A protein surface that mixes greasy and charged side chains poses a double problem: a binder must cover the nonpolar patches while finding partners for the polar groups it takes out of water. The target here, adenosylcobinamide kinase from Bacillales, presents such a mixture across its helices, strands and loops. No binding measurements enter this account; every structure and effect is predicted.

Target sequence: MIFITGGVRSGKSAFAEKFARQLGEEKTLYYVATGVSFDEEMEKRIIRHQQDRENQNAHWNTVEMQVQIPFTIEQLSNNDVVLFECVTTWLSNVLYTYKQINENSEYIDNCIESLQKQLLTWRKQGATIIVVSNEVLDELPSQYDEVNLYRKLLGELHQWIVQNSDEAYEVQFQLVQRWK

Starting binder: MTHLEKIKAQLESRVSRFLKKYGIDVSKYSTEEELENFYDDNINQIFPFPILNDEQEDELKEYFIEIIRKKQAEQ

Co-folded model of the target and the binder:
């Protein structure tokens, strides 16, 4: 598993996509899109990946994942490469859904645990997993109480992903630094 | 340069950006316990990457507290 983080507009997505294409040469490429329609930058990336697939520049199988892992990718193999983009948006979706269901405190923890278990399952199956996230410092939720909870959960999730990754990179201003 | 030395070289800059972005007033953290809790609550957001062992984390925590105290003195 490979973790890639960085600030908004840092070049991390381009780095991650290039890394995935290099590792996915003659393999099946999955682009797991967690973006929602109100994020214009993520929407543009989704559209570009669809166009790249049609133009034969990259053979991406785009899969949308707001919160729950889609059934179609629950089981993978060593011939599969997953570009998961991104943890930041995924966690925002979880917190947004939590607010809408007027919820018990276990919902958020259960969602995080399900993602963690799925990442470990794909790793055990031999899939190549590239997980993209933003630095907490560059991503701001819309509300103060959500900002504090969001920051704590994202930091903990990032640390767990790094702990379970073989490689971890930080991209800032188009410069790549390897931390693991 | 060691892994810890790389972290420490960037830590003051990371802390400064964090404090500025969230408008955090460091003057309200006066006791050693308060400063340690501030580290524990925020270090994963400032630096999510691995720290190799407990001894290195203790050294990083001490350096983090020094940075906060320096910023308090600069008010």
């Amino acid at each position: 598993m490979i973790f890639i983080t960085g600030g908004v507009r840092s070049g991390k997505s381009a780095f991650a996509e290039k890394f995935a294409r290099q590792l996915g040469e003659e393999k099946t490429l999955y682009y797991v899109a967690t973006g929602v329609s109100f994020d214009e930058e993520m929407e543009k990336r989704i559209i570009r990946h669809q166009q790249d697939r049609e133009n034969q520049n990259a053979h991406w199988n785009t899969v949308e994942m707001q919160v729950q892992i889609p059934f179609t990718i629950e089981q993978l193999s060593n011939n599969d490469v997953v570009l998961f983009e991104c943890v930041t948006t995924w966690l925002s979706n979880v917190l947004y859904t939590y607010k809408q269901i007027n919820e018990n405190s276990e919902y958020i923890d259960n969602c995080i645990e399900s993602l963690q278990k799925q990442l470990l399952t794909w790793r055990k199956q031999g899939a190549t997993i590239i997980v993209v996230s933003n630095e907490v410092l560059d991503e701001l939720p819309s509300q103060y109480d959500e900002v504090n909870l969001y920051r704590k959960l994202l930091g903990e999730l990032h640390q767990w992903i790094v702990q379970n990754s073989d490689e971890a990179y930080e991209v800032q201003f188009q410069l790549v630094q390897r931390w693991k | 340069m060691t892994h810890l030395e790389k972290i420490k070289a960037q830590l003051e800059s990371r802390v400064s950006r964090f404090l500025k972005k969230y408008g955090i007033d460091v003057s309200k953290y006066s006791t050693e316990e308060e400063l340690e809790n501030f580290y524990d609550d925020n270090i994963n957001q400032i630096f999510p990457f691995p720290i190799l062992n407990d001894e290195q984390e203790d050294e990083l925590k001490e350096y983090f507290i020094e940075i906060i105290r320096k910023k308090q003195a600069e008010q």

This 75-residue minibinder is the first parent sequence, meaning the best design so far, on which each variant is built. It has no reliably modelled position on the target.

## Variant 1

Proline in place of Lys6, aspartate in place of Gln10, histidine in place of Tyr22 and glutamate in place of Gln45 make the predicted interaction weaker than the parent's. Neither design docks convincingly, so contacts offer no explanation. Proline at 6 may disturb helix 1, since it lacks a backbone NH.

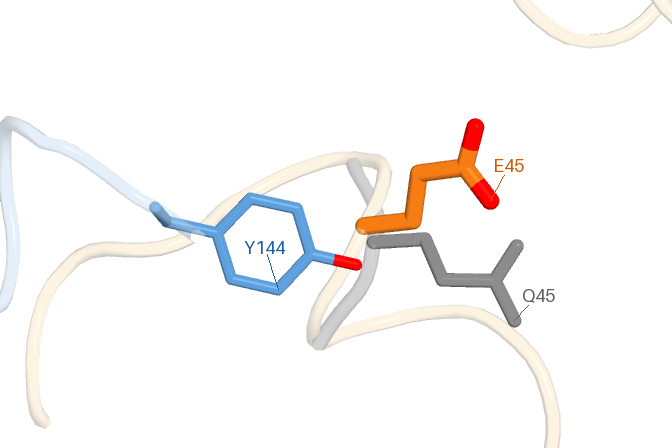
Glutamate in place of Gln45 with target Tyr144, parent overlaid on variant; old side chains are gray, new ones orange and target residues blue. Here and below, any dashes link polar atoms that lie close in one sampled model; the text goes by what most predictions agree on, which may be fewer bonds.

## Variant 2

With lysine in place of Ala9, tyrosine in place of Asn42 and isoleucine in place of Asn44, the variant is probably a weaker binder than its parent. Helix 2 gains nonpolar surface, but no dependable interface appears.

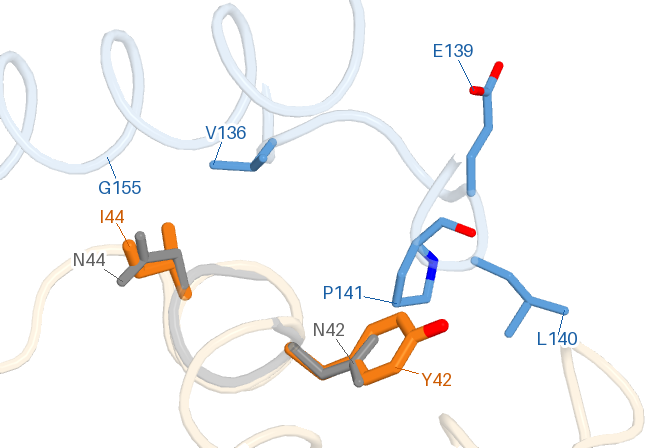
Tyrosine and isoleucine in place of Asn42 and Asn44, overlaid, with target Val136, Leu140 and Gly155.

## Variant 3

With glutamate in place of Arg14, arginine in place of Lys21 and asparagine in place of Phe49, predicted binding suffers. A charge on helix 1 is reversed and the loop loses an aromatic ring; docking remains too uncertain to blame either.

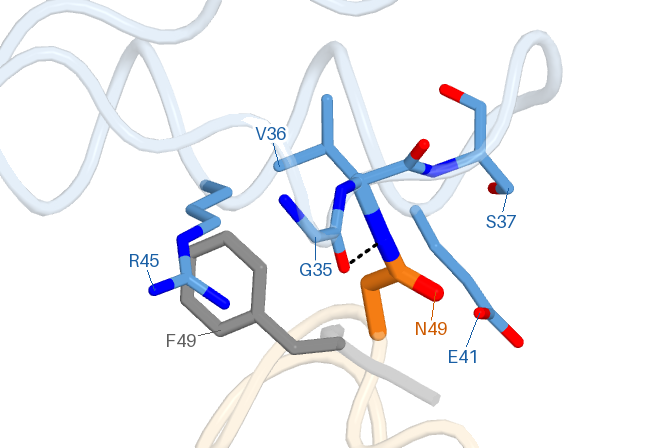
Asparagine in place of Phe49, overlaid, with target Val36, Glu41 and Arg45.

## Variant 4

The form with glutamate in place of His3, lysine in place of Arg14 and tyrosine in place of Phe49 is expected to grip less tightly. The last two changes are conservative, keeping charge and ring, but placement stays unresolved.

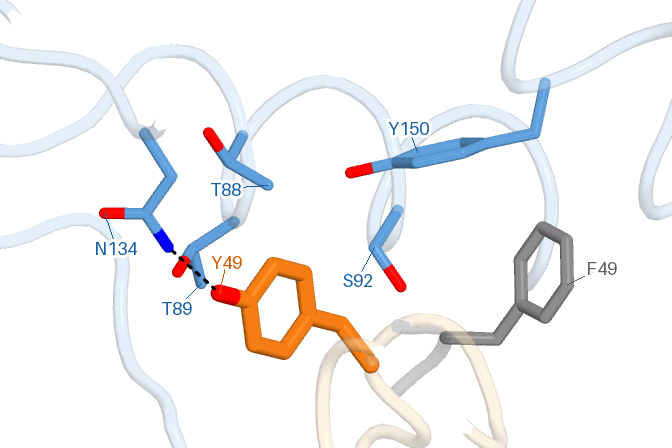
Tyrosine in place of Phe49, overlaid, with target Thr88, Asn134 and Tyr150.

## Variant 5

With phenylalanine in place of His3 and isoleucine in place of both Asn44 and Gln45, the modelled hold is about unchanged. These extra greasy side chains do not settle the binder anywhere, and the parent stays.

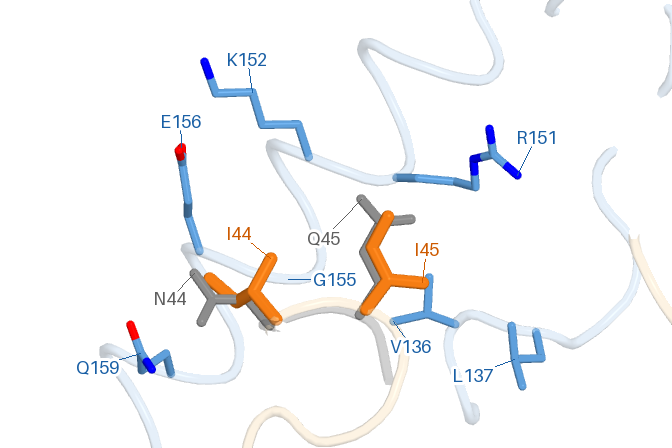
Isoleucine in place of Asn44 and Gln45, with target Leu137, Arg151 and Gln159.

## Variant 6

Given threonine in place of Ile7, leucine in place of Arg14 and tyrosine in place of Phe47, affinity probably sinks below the parent's. Helix 1 loses a positive charge, though no trustworthy contacts tell us whether that matters.

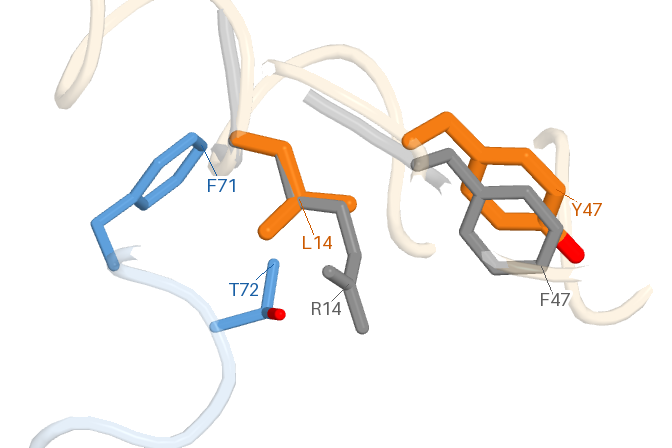
Leucine in place of Arg14 and tyrosine in place of Phe47, overlaid, with target Phe71 and Thr72.

## Variant 7

Threonine in place of Gln10, asparagine in place of Phe47 and isoleucine in place of Phe49 weaken the predicted interaction. Both loop rings are gone, and the binder still finds no definite site.

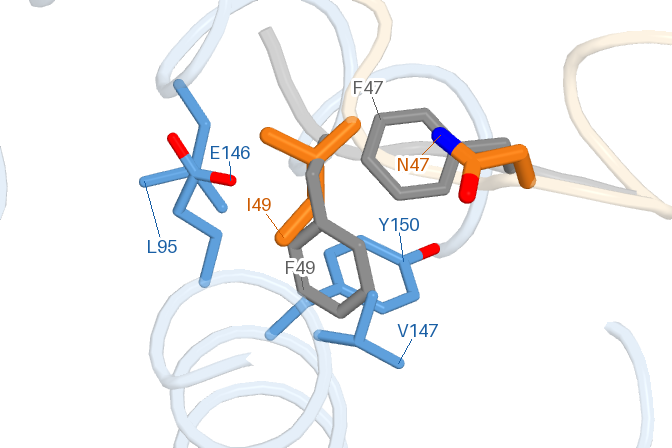
Asparagine and isoleucine in place of Phe47 and Phe49, overlaid, with target Leu95, Val147 and Tyr150.

## Variant 8

With arginine in place of Lys6 and leucine in place of both Gln45 and Phe49, this is probably the weaker binder. Leucine offers hydrophobic surface without a flat ring, but uncertain docking again leaves the cause open.

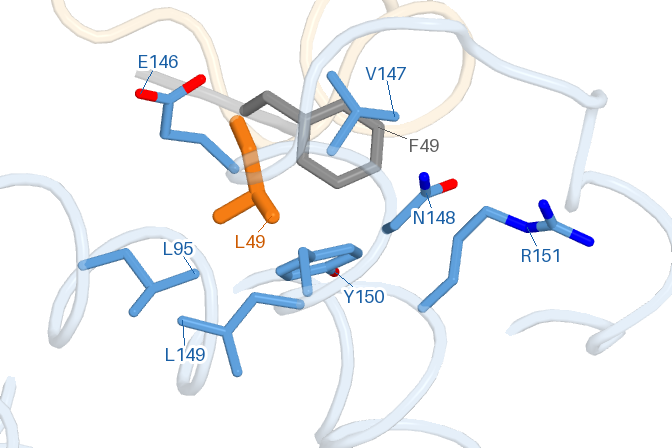
Leucine in place of Phe49, overlaid, with target Leu95, Val147 and Tyr150.

## Variant 9

With lysine in place of Arg14, phenylalanine in place of Tyr22 and tyrosine in place of Gln45, predicted binding improves greatly, and this becomes the parent sequence.

A defined interface emerges. On helix 1, Lys14 forms a salt bridge with target Glu170, while Phe22 rests against target Leu137, Val147 and Arg151. On helix 2, Tyr45 lies against target Arg151 and Leu154 and hydrogen-bonds to the backbone of Glu135. Tyrosine plausibly suits this spot by combining a ring with a polar tip, which the glutamate, isoleucine and leucine tried here lack. Still, no change is isolated, and Lys14 also appeared in the weaker variant 4.

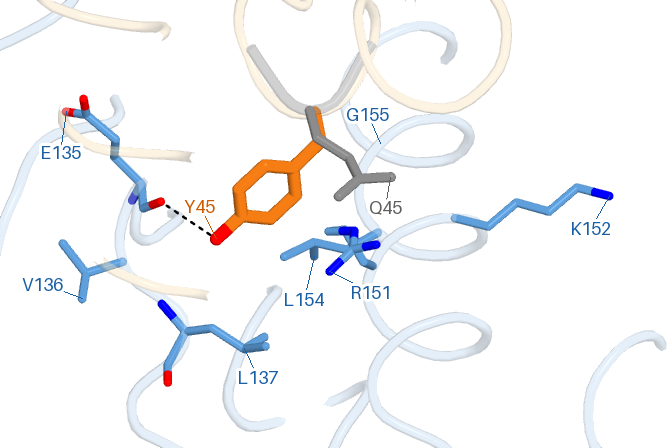
Tyrosine in place of Gln45, with target Glu135, Arg151 and Leu154.

## Variant 10

The form with asparagine in place of Gln10, glutamine in place of Phe18 and leucine in place of Phe49 is predicted to grip far less tightly, and its docking becomes unreliable. In the parent, Gln10 touches target Trp179 and Phe18 meets target Arg151. Phe49 sits among target Phe3, Thr5, Val162, Ala168, Tyr169, Glu170 and Trp179, a largely nonpolar pocket that leucine may fill poorly.

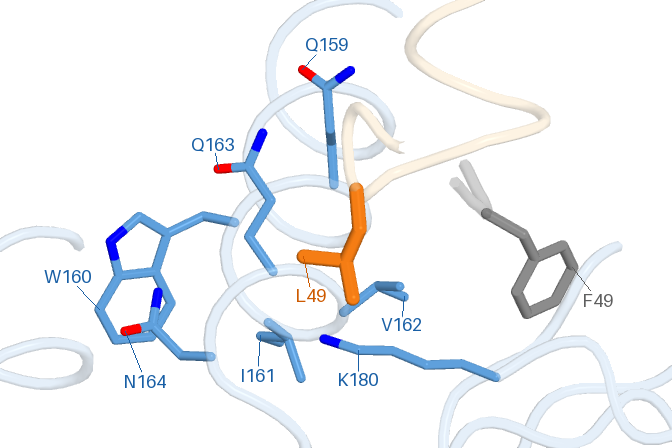
Leucine in place of Phe49, overlaid on the parent's pose, with target Gln159, Val162 and Lys180.

## Variant 11

With leucine in place of both Ile7 and Phe47, and arginine in place of Phe49, the computed hold loosens sharply. All three original residues touch target Trp179, and no stable arrangement survives their replacement. Burying arginine's charge in the pocket is probably costly.

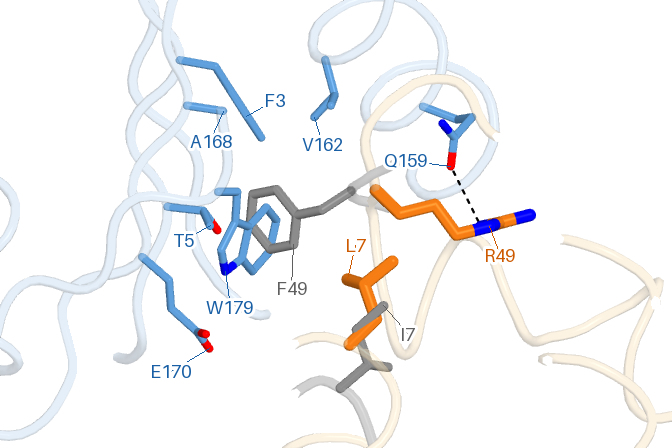
Arginine in place of Phe49 and leucine in place of Ile7, with target Phe3, Val162 and Trp179.

## Variant 12

With glycine in place of both Lys21 and Asn44, and tyrosine in place of Phe22, affinity probably stays level with the parent's.

Gly21 gives up lysine's contact with target Val136 and merely grazes the neighbouring loop. Tyr22 keeps target Val147 and Arg151 but loses Leu137. Gly44 forfeits asparagine's packing on target Gly155 and Gln159 and its hydrogen bond to the latter. Elsewhere, binder Asp41 gains a salt bridge to target Lys152 and binder Pro48 reaches target Gln159, while binder Asn42 loses its bond to target Arg151. Gains and losses seem to cancel, and the parent is kept.

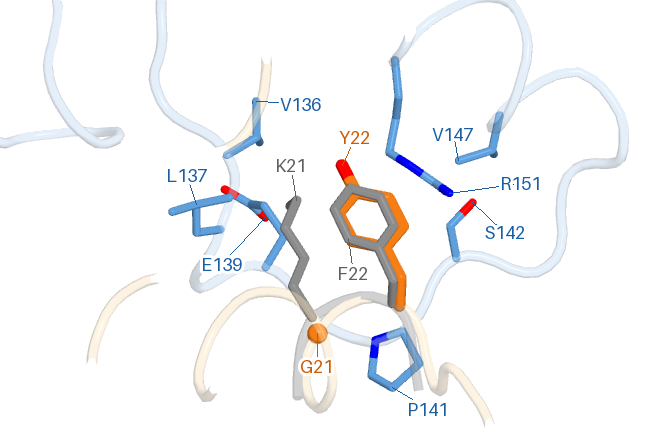
Tyrosine in place of Phe22 and glycine in place of Lys21, with target Val136, Leu137 and Arg151.

## Variant 13

Leucine in place of Lys6, valine in place of Ile7, tyrosine in place of Phe18 and aspartate in place of Asn44 make the predicted interaction much weaker, with no credible docking. The changes disturb contacts with target Trp179 (positions 6 and 7), Arg151 (18) and Gln159 (44). Aspartate also puts a negative charge near target Glu156, a possible source of repulsion.

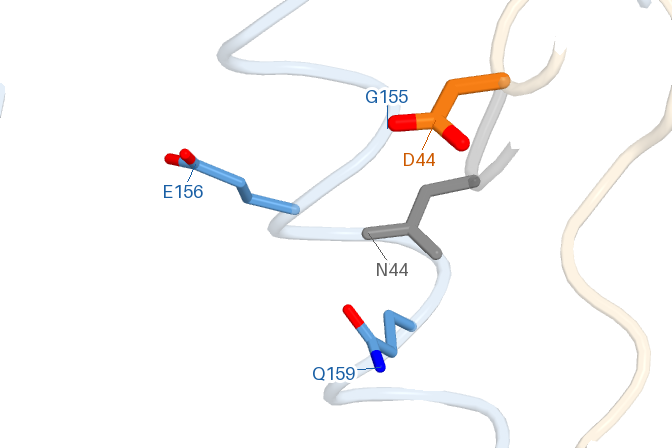
Aspartate in place of Asn44, with target Gly155, Glu156 and Gln159.

## Variant 14

With glycine in place of Lys21, tyrosine in place of Phe22, asparagine in place of Asp40 and leucine in place of Pro50, the variant is probably the stronger binder and becomes the parent.

Gly21 again only brushes the target loop, but Tyr22 now retains phenylalanine's partners, adds target Pro141 and hydrogen-bonds to the backbone of Val136, as does binder Tyr45. Position 40 makes no lasting contact either way. Leu50 trades proline's packing on target Val162 and Lys180 for a backbone hydrogen bond to Gln159, plausibly through its newly available NH. Binder Ile51 picks up target Lys180, while binder Ile7 and Asn42 lose contacts.

Variant 12 shares the first two changes without a gain, so the difference lies in keeping Asn44, changing 40 and 50, or some combination.

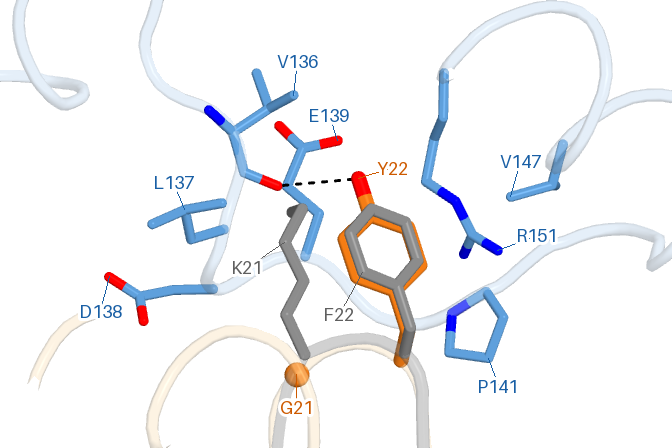
Tyrosine in place of Phe22 and glycine in place of Lys21, with target Val136, Pro141 and Arg151.

## Variant 15

With methionine in place of Lys6, arginine in place of Phe18 and tyrosine in place of Phe49, predicted binding suffers badly and the defined interface disappears. Lys6 loses its place against target Trp179. Phe18's partners are target Leu137 and Arg151, and the latter may repel an arginine. Tyrosine's hydroxyl could crowd the pocket.

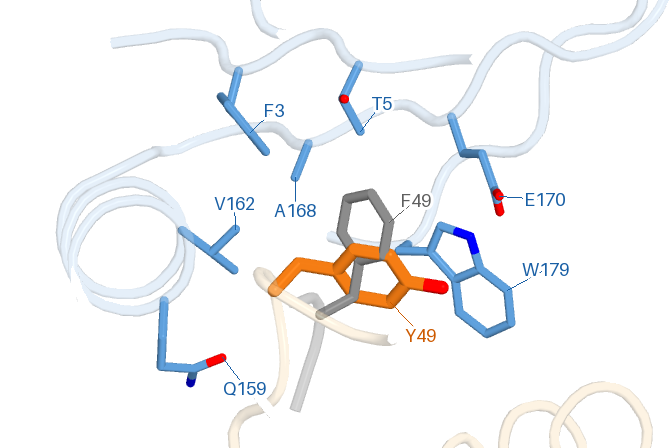
Tyrosine in place of Phe49, overlaid on the parent's pose, with target Phe3, Val162 and Trp179.

## Variant 16

The form with histidine in place of Gln10, aspartate in place of Ser13 and methionine in place of Phe47 is expected to grip more tightly and is carried forward.

His10 and Met47 lie against target Trp179 as their predecessors do; a flat imidazole and a flexible thioether may fit its indole better. Position 13 stays off the interface. Binder Lys6 gains contact with target Gln177 and a hydrogen bond to the Arg178 backbone, while binder Tyr22 and Phe49 lose target Pro141 and Tyr169, respectively. These shifts do not single out a cause.

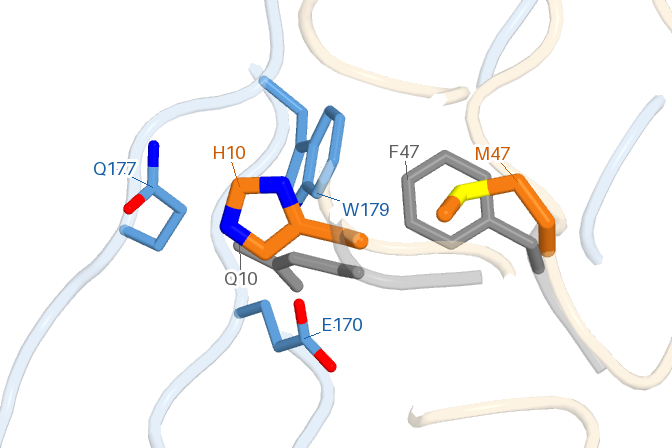
Histidine in place of Gln10 and methionine in place of Phe47, with target Glu170, Gln177 and Trp179.

## What the target asks for

Variant 16 is the best design overall, with a confidently modelled interface and far better predicted binding than the start.

Final binder: MTHLEKIKAHLEDKVSRFLKGYGIDVSKYSTEEELENFYNDNINYIMPFLILNDEQEDELKEYFIEIIRKKQAEQ

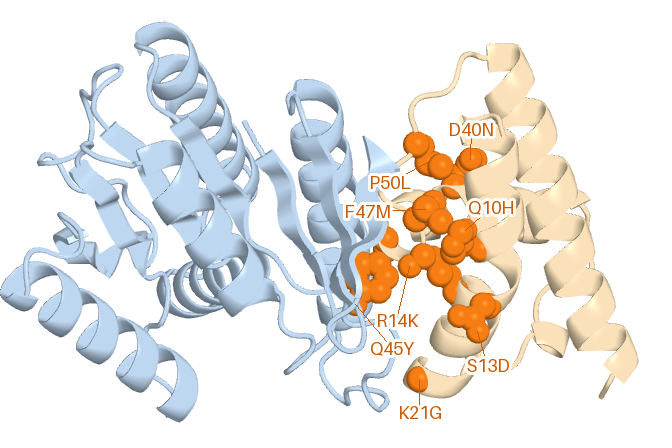
The final complex, target pale blue and binder pale orange, with side chains that differ from the start as orange spheres.

The predictions favor phenylalanine at binder position 49, filling the pocket lined by target Phe3, Val162, Ala168 and Trp179. Binder Lys6, His10 and Met47 add packing around that tryptophan. A second cluster uses aromatic rings at binder positions 18, 22 and 45 against target Leu137 and Arg151, with both tyrosines bonding to the Val136 backbone.

Polar contacts complete the modelled fit. Positive side chains suit binder positions 14 and 17: Lys14 pairs with target Glu135 and Glu170, and Arg17 with Glu135 and Asp138. Binder Gly21 and Leu50 use their backbones to bond to target Leu140 and Gln159, respectively, while neutral Asn44 packs against target Gly155 and Gln159.

The predictions argue against replacing binder Phe49 or Phe18, since every such variant fares worse, and more tentatively against a negative charge at 44. Because changes always come in groups, these preferences remain inferences.